# Substitutions at a nanobody–acylphosphatase interface

The surface this nanobody covers spans a helix and a neighboring strand of an acylphosphatase from the Patescibacteria group. Structures and outcomes alike are computed, and no experiment supports them.

Target sequence: MVQQRLEATISGRVQMVMYRDFVQRYARKLGIAGWVQNNDDGTVTVVAVGDPETLKKFEFQLQKGSVGSRVDDVEASYSETKQAEKFYGFEIRF

Starting nanobody: EVQLVESGGGLVQPGGSLRLSCAASGYTVSTANNGWYRQAPGKGREFVAAILWDGDTDYADSVKGRFTISRDNSKNTVYLQMNSLRAEDTAVYYCAAWVKRGVIRAYWGQGTQVTVSS

Modelled complex:
Amino acid sequence: MVQQRLEATISGRVQMVMYRDFVQRYARKLGIAGWVQNNDDGTVTVVAVGDPETLKKFEFQLQKGSVGSRVDDVEASYSETKQAEKFYGFEIRF
Amino acid sequence: EVQLVESGGGLVQPGGSLRLSCAASGYTVSTANNGWYRQAPGKGREFVAAILWDGDTDYADSVKGRFTISRDNSKNTVYLQMNSLRAEDTAVYYCAAWVKRGVIRAYWGQGTQVTVSS
Repeated sequence: MVQQRLEATISGRVQMVMYRDFVQRYARKLGIAGWVQNNDDGTVTVVAVGDPETLKKFEFQLQKGSVGSRVDDVEASYSETKQAEKFYGFEIRF
Repeated sequence: EVQLVESGGGLVQPGGSLRLSCAASGYTVSTANNGWYRQAPGKGREFVAAILWDGDTDYADSVKGRFTISRDNSKNTVYLQMNSLRAEDTAVYYCAAWVKRGVIRAYWGQGTQVTVSS
């Protein structure tokens, strides 16, 4: 299977509501590698690499959100994987 | 303009059933992810169920086996069949849609009250 790279920016009430933990748990459940990070403007960035069908399921989890969160917008891009970019799991970046 | 209008809420005894409806306009339900959330007093809004554009479904663990989400594409309507209701299911239930308008944007209905009480 050809892997794809998903990069997403999530807007809404998505910080201080365990959103990054929620994202990490689902990524690990789905076998997706990458990372999630809070941004200074209150949004969250996600980078994920996986097979296309699995990434679409993961994107729905980004829309669904954690308990207490309110996801207003998900801006997502799919692209080819980057040769120099290697992940060994799914991590929360600070 | 995307609009979602819920109906079907009410008062029901424990063990009873209700069917919620969400009439959608401004988009086609089969092209989007649609779902239900609920919010009990003093608690955060919690995910209940979703039906994705391709027909796959997802349910919160607390409702699996009791609730069924469905849609009728000809009526552009999403349903939530709720069986074996419990007091802890008492909440305002919100219909949700994630519709692509440049980005994928969340839309919400006004909510319908479900009360499970003896």

Numbering is sequential along each chain, not by an antibody scheme. Initially, the binder's CDR1, CDR2 and framework meet the target helix around Phe60, Gln63 and Lys64, while CDR3 reaches both the helix and the strand from Asp72 to Glu75. Each variant is made from, and compared with, the best design so far, called the parent.

## 1. L52P

Q: The binder's Leu52, in CDR2, rests against target Phe60. What does L52P do?

A: Predicted affinity decreases sharply, so the parent stays. Proline makes no lasting target contact, probably because its ring lacks leucine's reach and constrains the backbone.

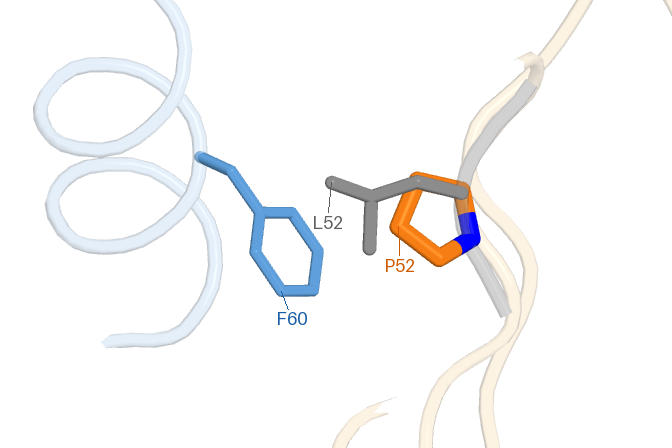
L52P beside target Phe60, with the old side chain gray, the new one orange and target residues blue. Dashes in these pictures mark polar contacts in a single prediction; the text counts only contacts that most of the models share.

## 2. D56R

Q: The binder's Asp56, in CDR2, only grazes target Lys57. How does D56R fare?

A: Predicted binding is much weaker, and the substitution is dropped. No reliable complex emerges. Reversing the charge beside a lysine plausibly turns attraction into repulsion.

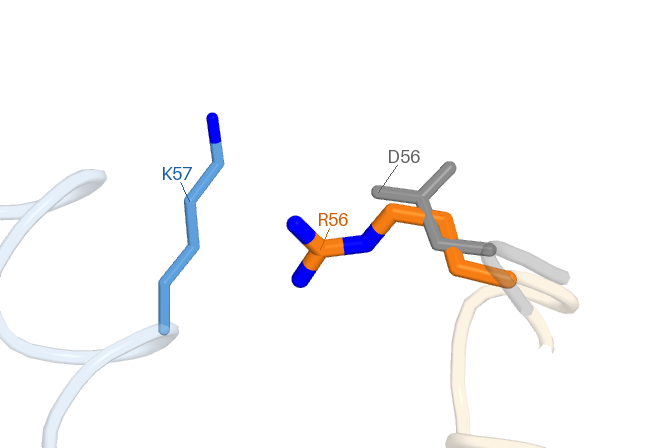
D56R near target Lys57.

## 3. L52E, D56R, R105H

Q: Binder Leu52 touches target Phe60, Asp56 brushes Lys57, and CDR3's Arg105 forms a salt bridge with Asp73. What follows from L52E, D56R and R105H?

A: The combination is computed to be highly unfavorable and is discarded. Its placement is uncertain. D56R alone does similar damage, so the other substitutions cannot be judged.

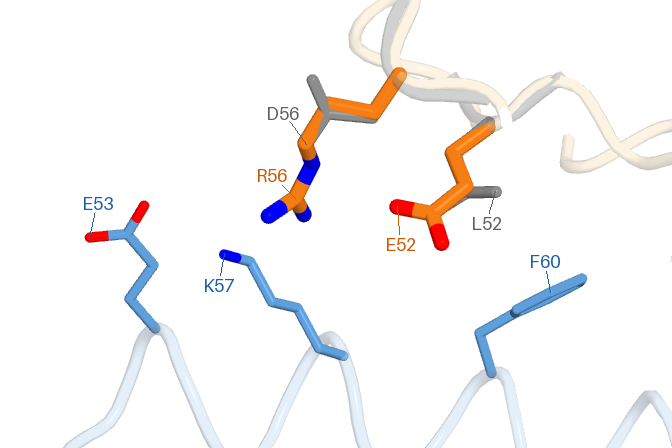
L52E and D56R laid onto the parent's pose, with target Glu53, Lys57 and Phe60.

## 4. I104V

Q: Binder Ile104, in CDR3, lies against target Gln63 and hydrogen-bonds backbone to backbone with Val74. What about I104V?

A: Predicted affinity increases, making this the new parent. Valine keeps those contacts, while binder Leu52 gains target Lys57 and Trp53 gains Lys56 and Lys57. A smaller β-branched side chain may let the binder settle closer.

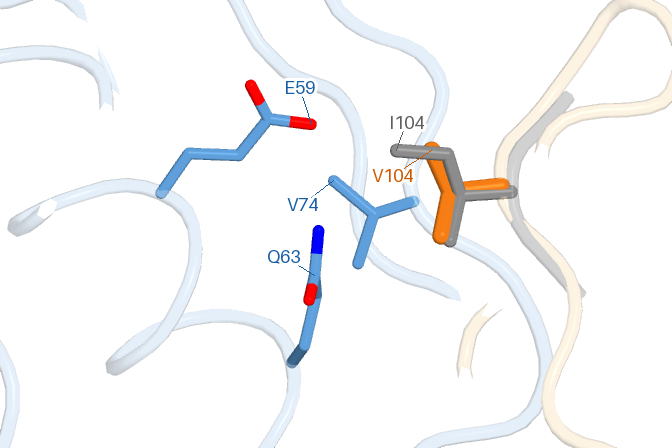
I104V with target Glu59, Gln63 and Val74.

## 5. V104H

Q: Binder Val104 contacts target Gln63 and pairs with Val74's backbone. What does V104H change?

A: Predicted binding is weaker, so valine stays. Histidine keeps the pairing and hydrogen-bonds to target Glu59, but leaves Gln63. Binder Leu52 loses Lys57 and Trp98 loses Phe60, suggesting that the ring disturbs the wider fit.

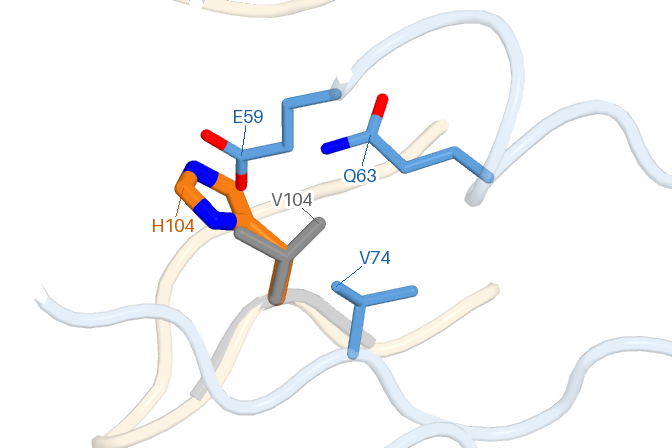
V104H with target Glu59, Gln63 and Val74.

## 6. L52Y

Q: Binder Leu52 now touches target Lys57 and Phe60. What is the effect of L52Y?

A: Predicted affinity decreases steeply, and leucine is retained. The binder cannot be placed with confidence; tyrosine may be too bulky for the space against the helix.

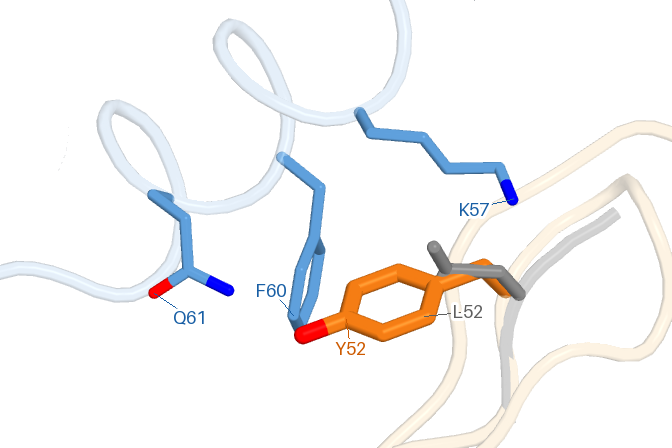
L52Y laid onto the parent's pose, with target Lys57, Phe60 and Gln61.

## 7. D58E, V103I, V104T

Q: In CDR2, binder Asp58 touches target Phe60 and forms a salt bridge with Lys64. In CDR3, Val103 lies against Asp73 and Glu75, and Val104 meets Gln63 and Val74's backbone. How do D58E, V103I and V104T fare?

A: Predicted binding is stronger, and all three carry forward. Glu58 keeps the salt bridge and trades Phe60 for a hydrogen bond to Gln61, perhaps through its extra length. Ile103 retains valine's partners. Thr104, shaped like valine, preserves its contacts and adds packing against Val74. No single substitution can take the credit.

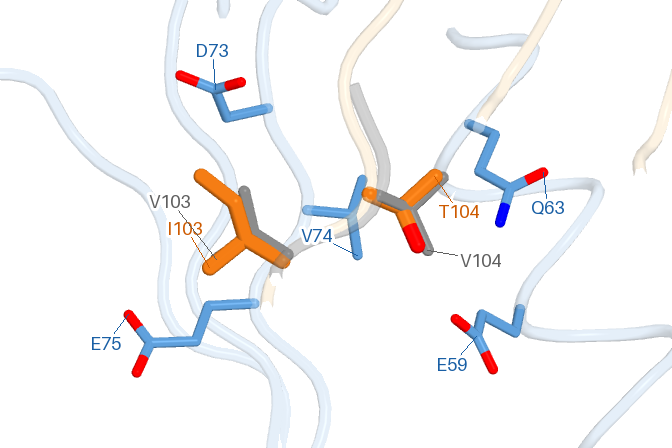
V104T and V103I with target Gln63, Asp73, Val74 and Glu75.

## 8. D54E, E58W, R105H

Q: Binder Asp54 (CDR2), Glu58 and Arg105 form salt bridges with target Lys57, Lys64 and Asp73, respectively, and Glu58 also bonds to Gln61. What do D54E, E58W and R105H do?

A: Together they are computed to be strongly unfavorable, leaving the parent in place. Glu54 has no stable partner, Trp58 lies against Lys57 and Phe60, and His105 hydrogen-bonds to Asp73 and Asp72's backbone. Binder Trp53 and Asp56 also lose helix contacts. The vanished salt bridges probably outweigh the new packing.

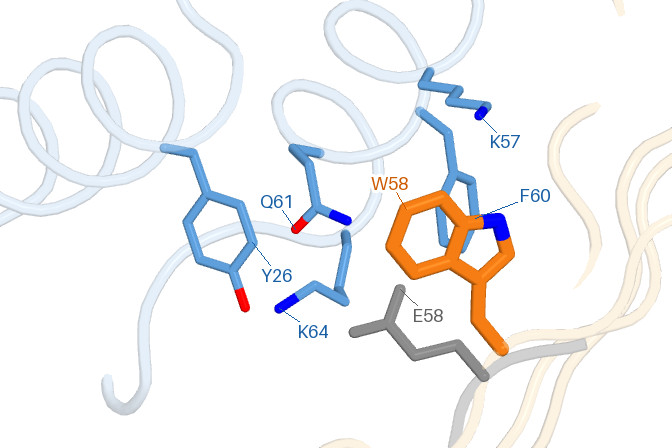
E58W with target Lys57, Phe60, Gln61 and Lys64.

## 9. T104G, R105F, A106P

Q: Binder Thr104 meets target Gln63 and Val74, Arg105 pairs with Asp73, and Ala106 shares a backbone hydrogen bond with Asp72. What comes of T104G, R105F and A106P?

A: Predicted affinity decreases greatly, and none is kept. Gly104 only skims the strand, Phe105 touches Asp73 without a salt bridge, and Pro106 disengages. Binder Asn33 and Trp98 lose hydrogen bonds to Gln63. Glycine's flexibility and proline's missing amide hydrogen could both undermine strand pairing.

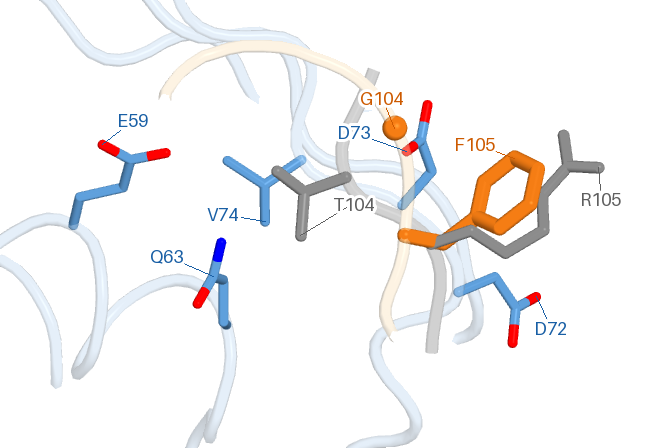
T104G and R105F with target Gln63, Asp72, Asp73 and Val74.

## 10. L52S, E58D, I103R

Q: Binder Leu52 contacts target Phe60, Glu58 bonds to Gln61 and Lys64, and Ile103 rests against Asp73 and Glu75. What about L52S, E58D and I103R?

A: Predicted binding is far weaker, so the parent stands. Arg103 forms salt bridges with Asp73 and Glu75, and Ser52 still touches Phe60. However, Asp58 keeps only Lys64, binder Trp53 and Asp54 lose Lys57, and Trp98 exchanges Phe60 for Val71. A looser hold on the helix may be responsible, though the substitutions cannot be separated.

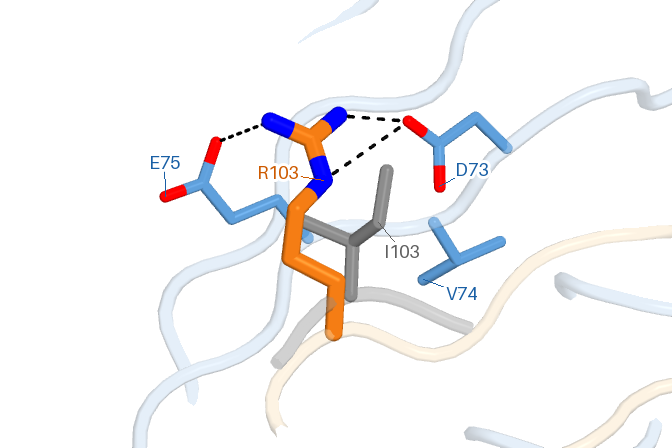
I103R with target Asp73, Val74 and Glu75.

## 11. W98Y, I103F, T104P

Q: Binder Trp98, in CDR3, lies against target Phe60 and Gln63 and bonds to Gln63's backbone. Ile103 touches Asp73 and Glu75; Thr104 meets Gln63 and pairs with Val74. How do W98Y, I103F and T104P perform?

A: The set is computed to be very unfavorable and is abandoned. No dependable pose is found. Proline is one suspect, since it cannot donate a backbone hydrogen bond.

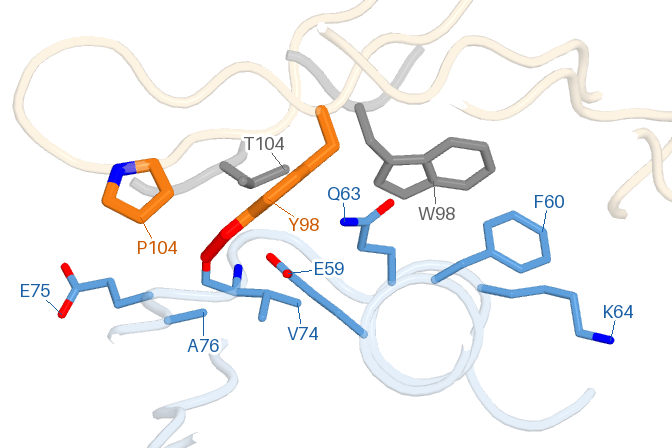
W98Y and T104P with target Phe60, Gln63 and Val74.

## 12. T104K

Q: Binder Thr104 sits against target Gln63 and Val74. What happens with T104K?

A: Predicted affinity decreases, and threonine remains. Lysine keeps the backbone pairing and forms a salt bridge with target Glu59, but gives up threonine's packing, while binder Trp98 loses Phe60. Fit seems to matter more here than charge.

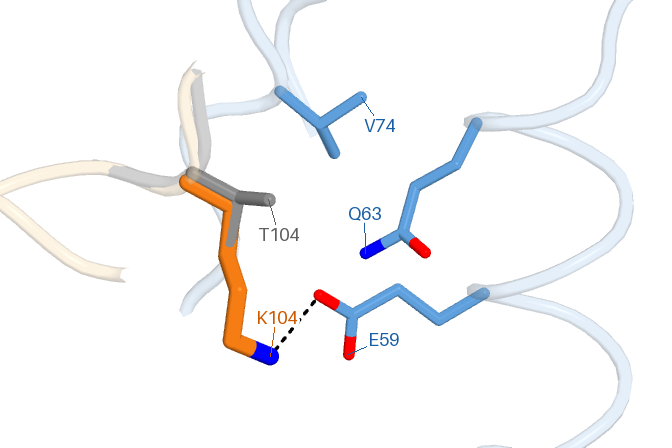
T104K with target Glu59, Gln63 and Val74.

## 13. T104E

Q: With binder Thr104 still against target Gln63 and Val74, what does T104E do?

A: Weaker binding is predicted, so the parent is unchanged. Glutamate holds Val74 but leaves Gln63 and approaches the like-charged Glu59; binder Trp98 again loses Phe60. Repulsion may contribute, but lysine's result points to shape as a shared problem.

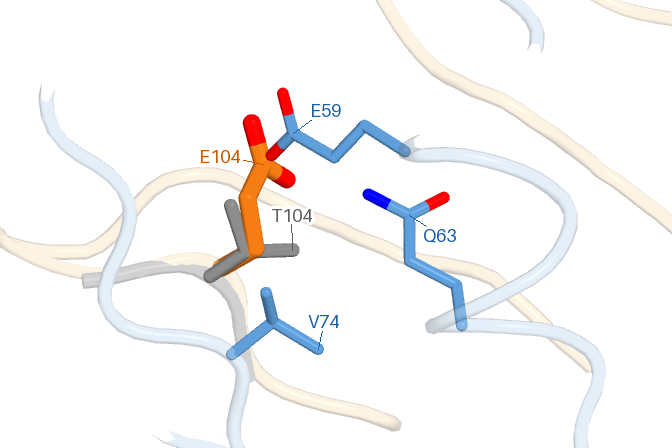
T104E with target Glu59, Gln63 and Val74.

## 14. T104Y

Q: T104Y puts an aromatic ring where binder Thr104 contacts target Gln63 and Val74. What is the result?

A: Tyrosine is computed to be unfavorable and is not adopted. It keeps the backbone pairing and lies against Glu59 and Gln63, but binder Trp53 loses Lys56 and Lys57. Its bulk may tilt CDR2 away from the helix.

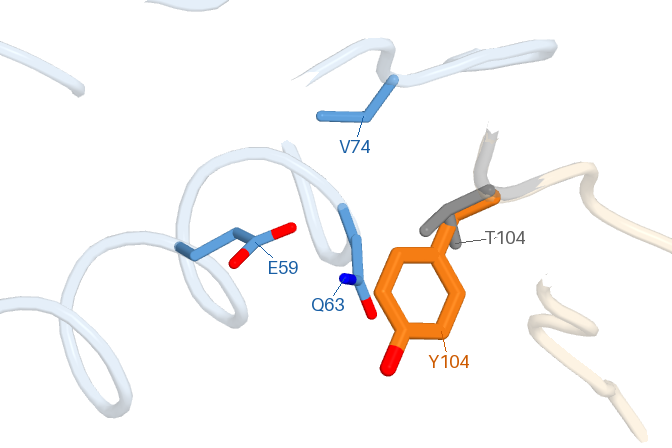
T104Y with target Glu59, Gln63 and Val74.

## 15. W98Q

Q: Binder Trp98 touches target Phe60 and Gln63 and hydrogen-bonds to Gln63's backbone. How does W98Q fare?

A: Predicted affinity increases, and the variant becomes the parent. The pose shifts: Gln98 bonds to the backbone of target Glu59 and Phe60 and lies against Glu59 and Gln63. In CDR1, binder Thr31 and Asn33 gain hydrogen bonds to Lys56. Asn33 leaves Phe60 and Gln63, framework Tyr37 leaves Lys64, and Arg45 nears the like-charged target Arg70. A slimmer, polar side chain apparently permits a better seating overall.

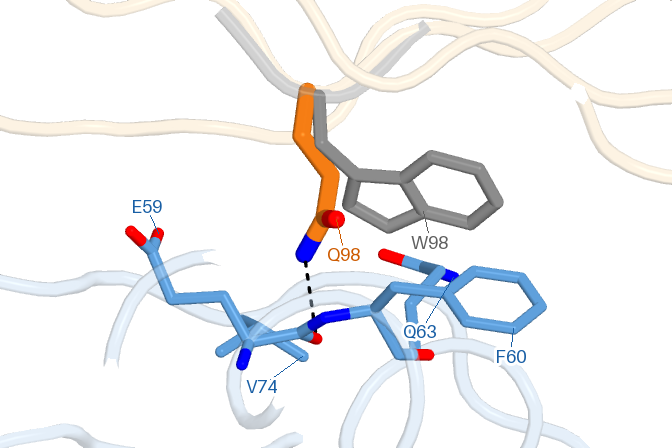
W98Q with target Glu59, Phe60, Gln63 and Val74, the old binder laid onto the new pose.

## 16. R105Y

Q: Binder Arg105 lies along target Asp73 and Glu75, forming a salt bridge with Asp73. What does R105Y do?

A: Predicted binding becomes much weaker, so arginine stays. The complex has no trustworthy arrangement. Losing positive charge at this acidic strand is a likely cause, consistent with the earlier histidine and phenylalanine combinations.

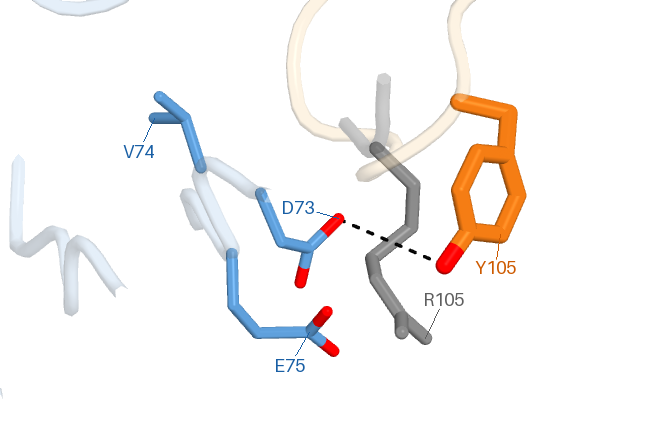
R105Y with target Asp73, Val74 and Glu75.

## 17. N33D

Q: Binder Asn33 hydrogen-bonds to the backbone of target Lys56. What follows from N33D?

A: A large decrease in affinity is predicted, and asparagine is kept. Aspartate touches Phe60 instead, while binder Thr31 loses Lys56, Trp53 loses Glu53 and Gln98 loses packing against Glu59. Despite its similar size, aspartate cannot donate a hydrogen bond to a backbone carbonyl, which probably explains the loss.

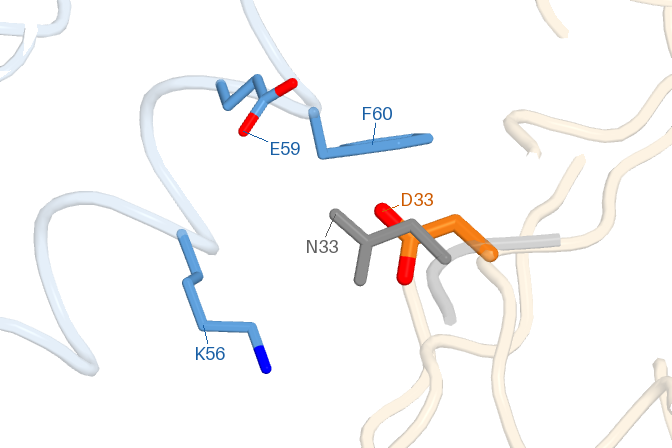
N33D with target Lys56, Glu59 and Phe60.

## What the predictions favor

The best design is variant 15, which differs from the start by D58E, W98Q, V103I and I104T. Its interface is modelled with confidence, and its predicted binding is far stronger.

Final sequence: EVQLVESGGGLVQPGGSLRLSCAASGYTVSTANNGWYRQAPGKGREFVAAILWDGDTEYADSVKGRFTISRDNSKNTVYLQMNSLRAEDTAVYYCAAQVKRGITRAYWGQGTQVTVSS

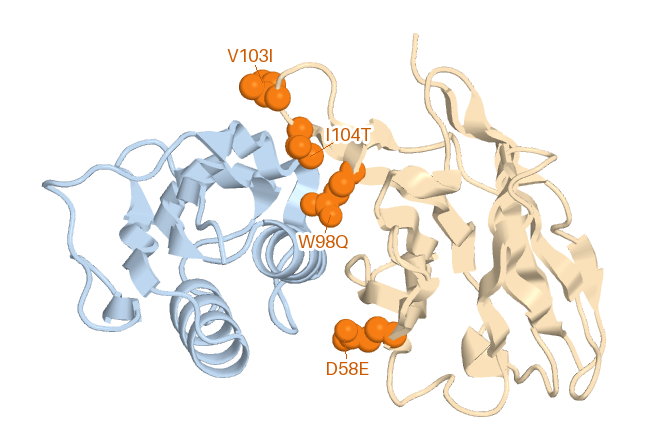
The final complex, target pale blue and binder pale orange, with side chains that differ from the start as orange spheres.

Along the target helix, the predictions favor nonpolar cover for Phe60 from binder Phe47, Ala50 and Leu52, with Trp53 against Glu53, Lys56 and Lys57. Acidic binder residues at 54, 56 and 58 complement target Lys57 and Lys64. Neutral amides at binder positions 33 and 98 hydrogen-bond to the helix backbone.

Along the strand, they favor backbone pairing and a small β-branched residue at binder position 104. In the final pose, Thr104 pairs with target Ala76 instead of Val74 and hydrogen-bonds to Glu59. Binder Ile103 rests against Glu75, and Arg105 supplies positive charge for Asp73.

The substitutions to avoid are proline or tyrosine at 52, arginine at 56, aspartate at 33, long or bulky side chains at 104, and tyrosine at 105. Proline and glycine in CDR3's pairing segment are also suspect, though tested only in combinations. A new salt bridge appears not to pay when it comes with lost packing against the helix.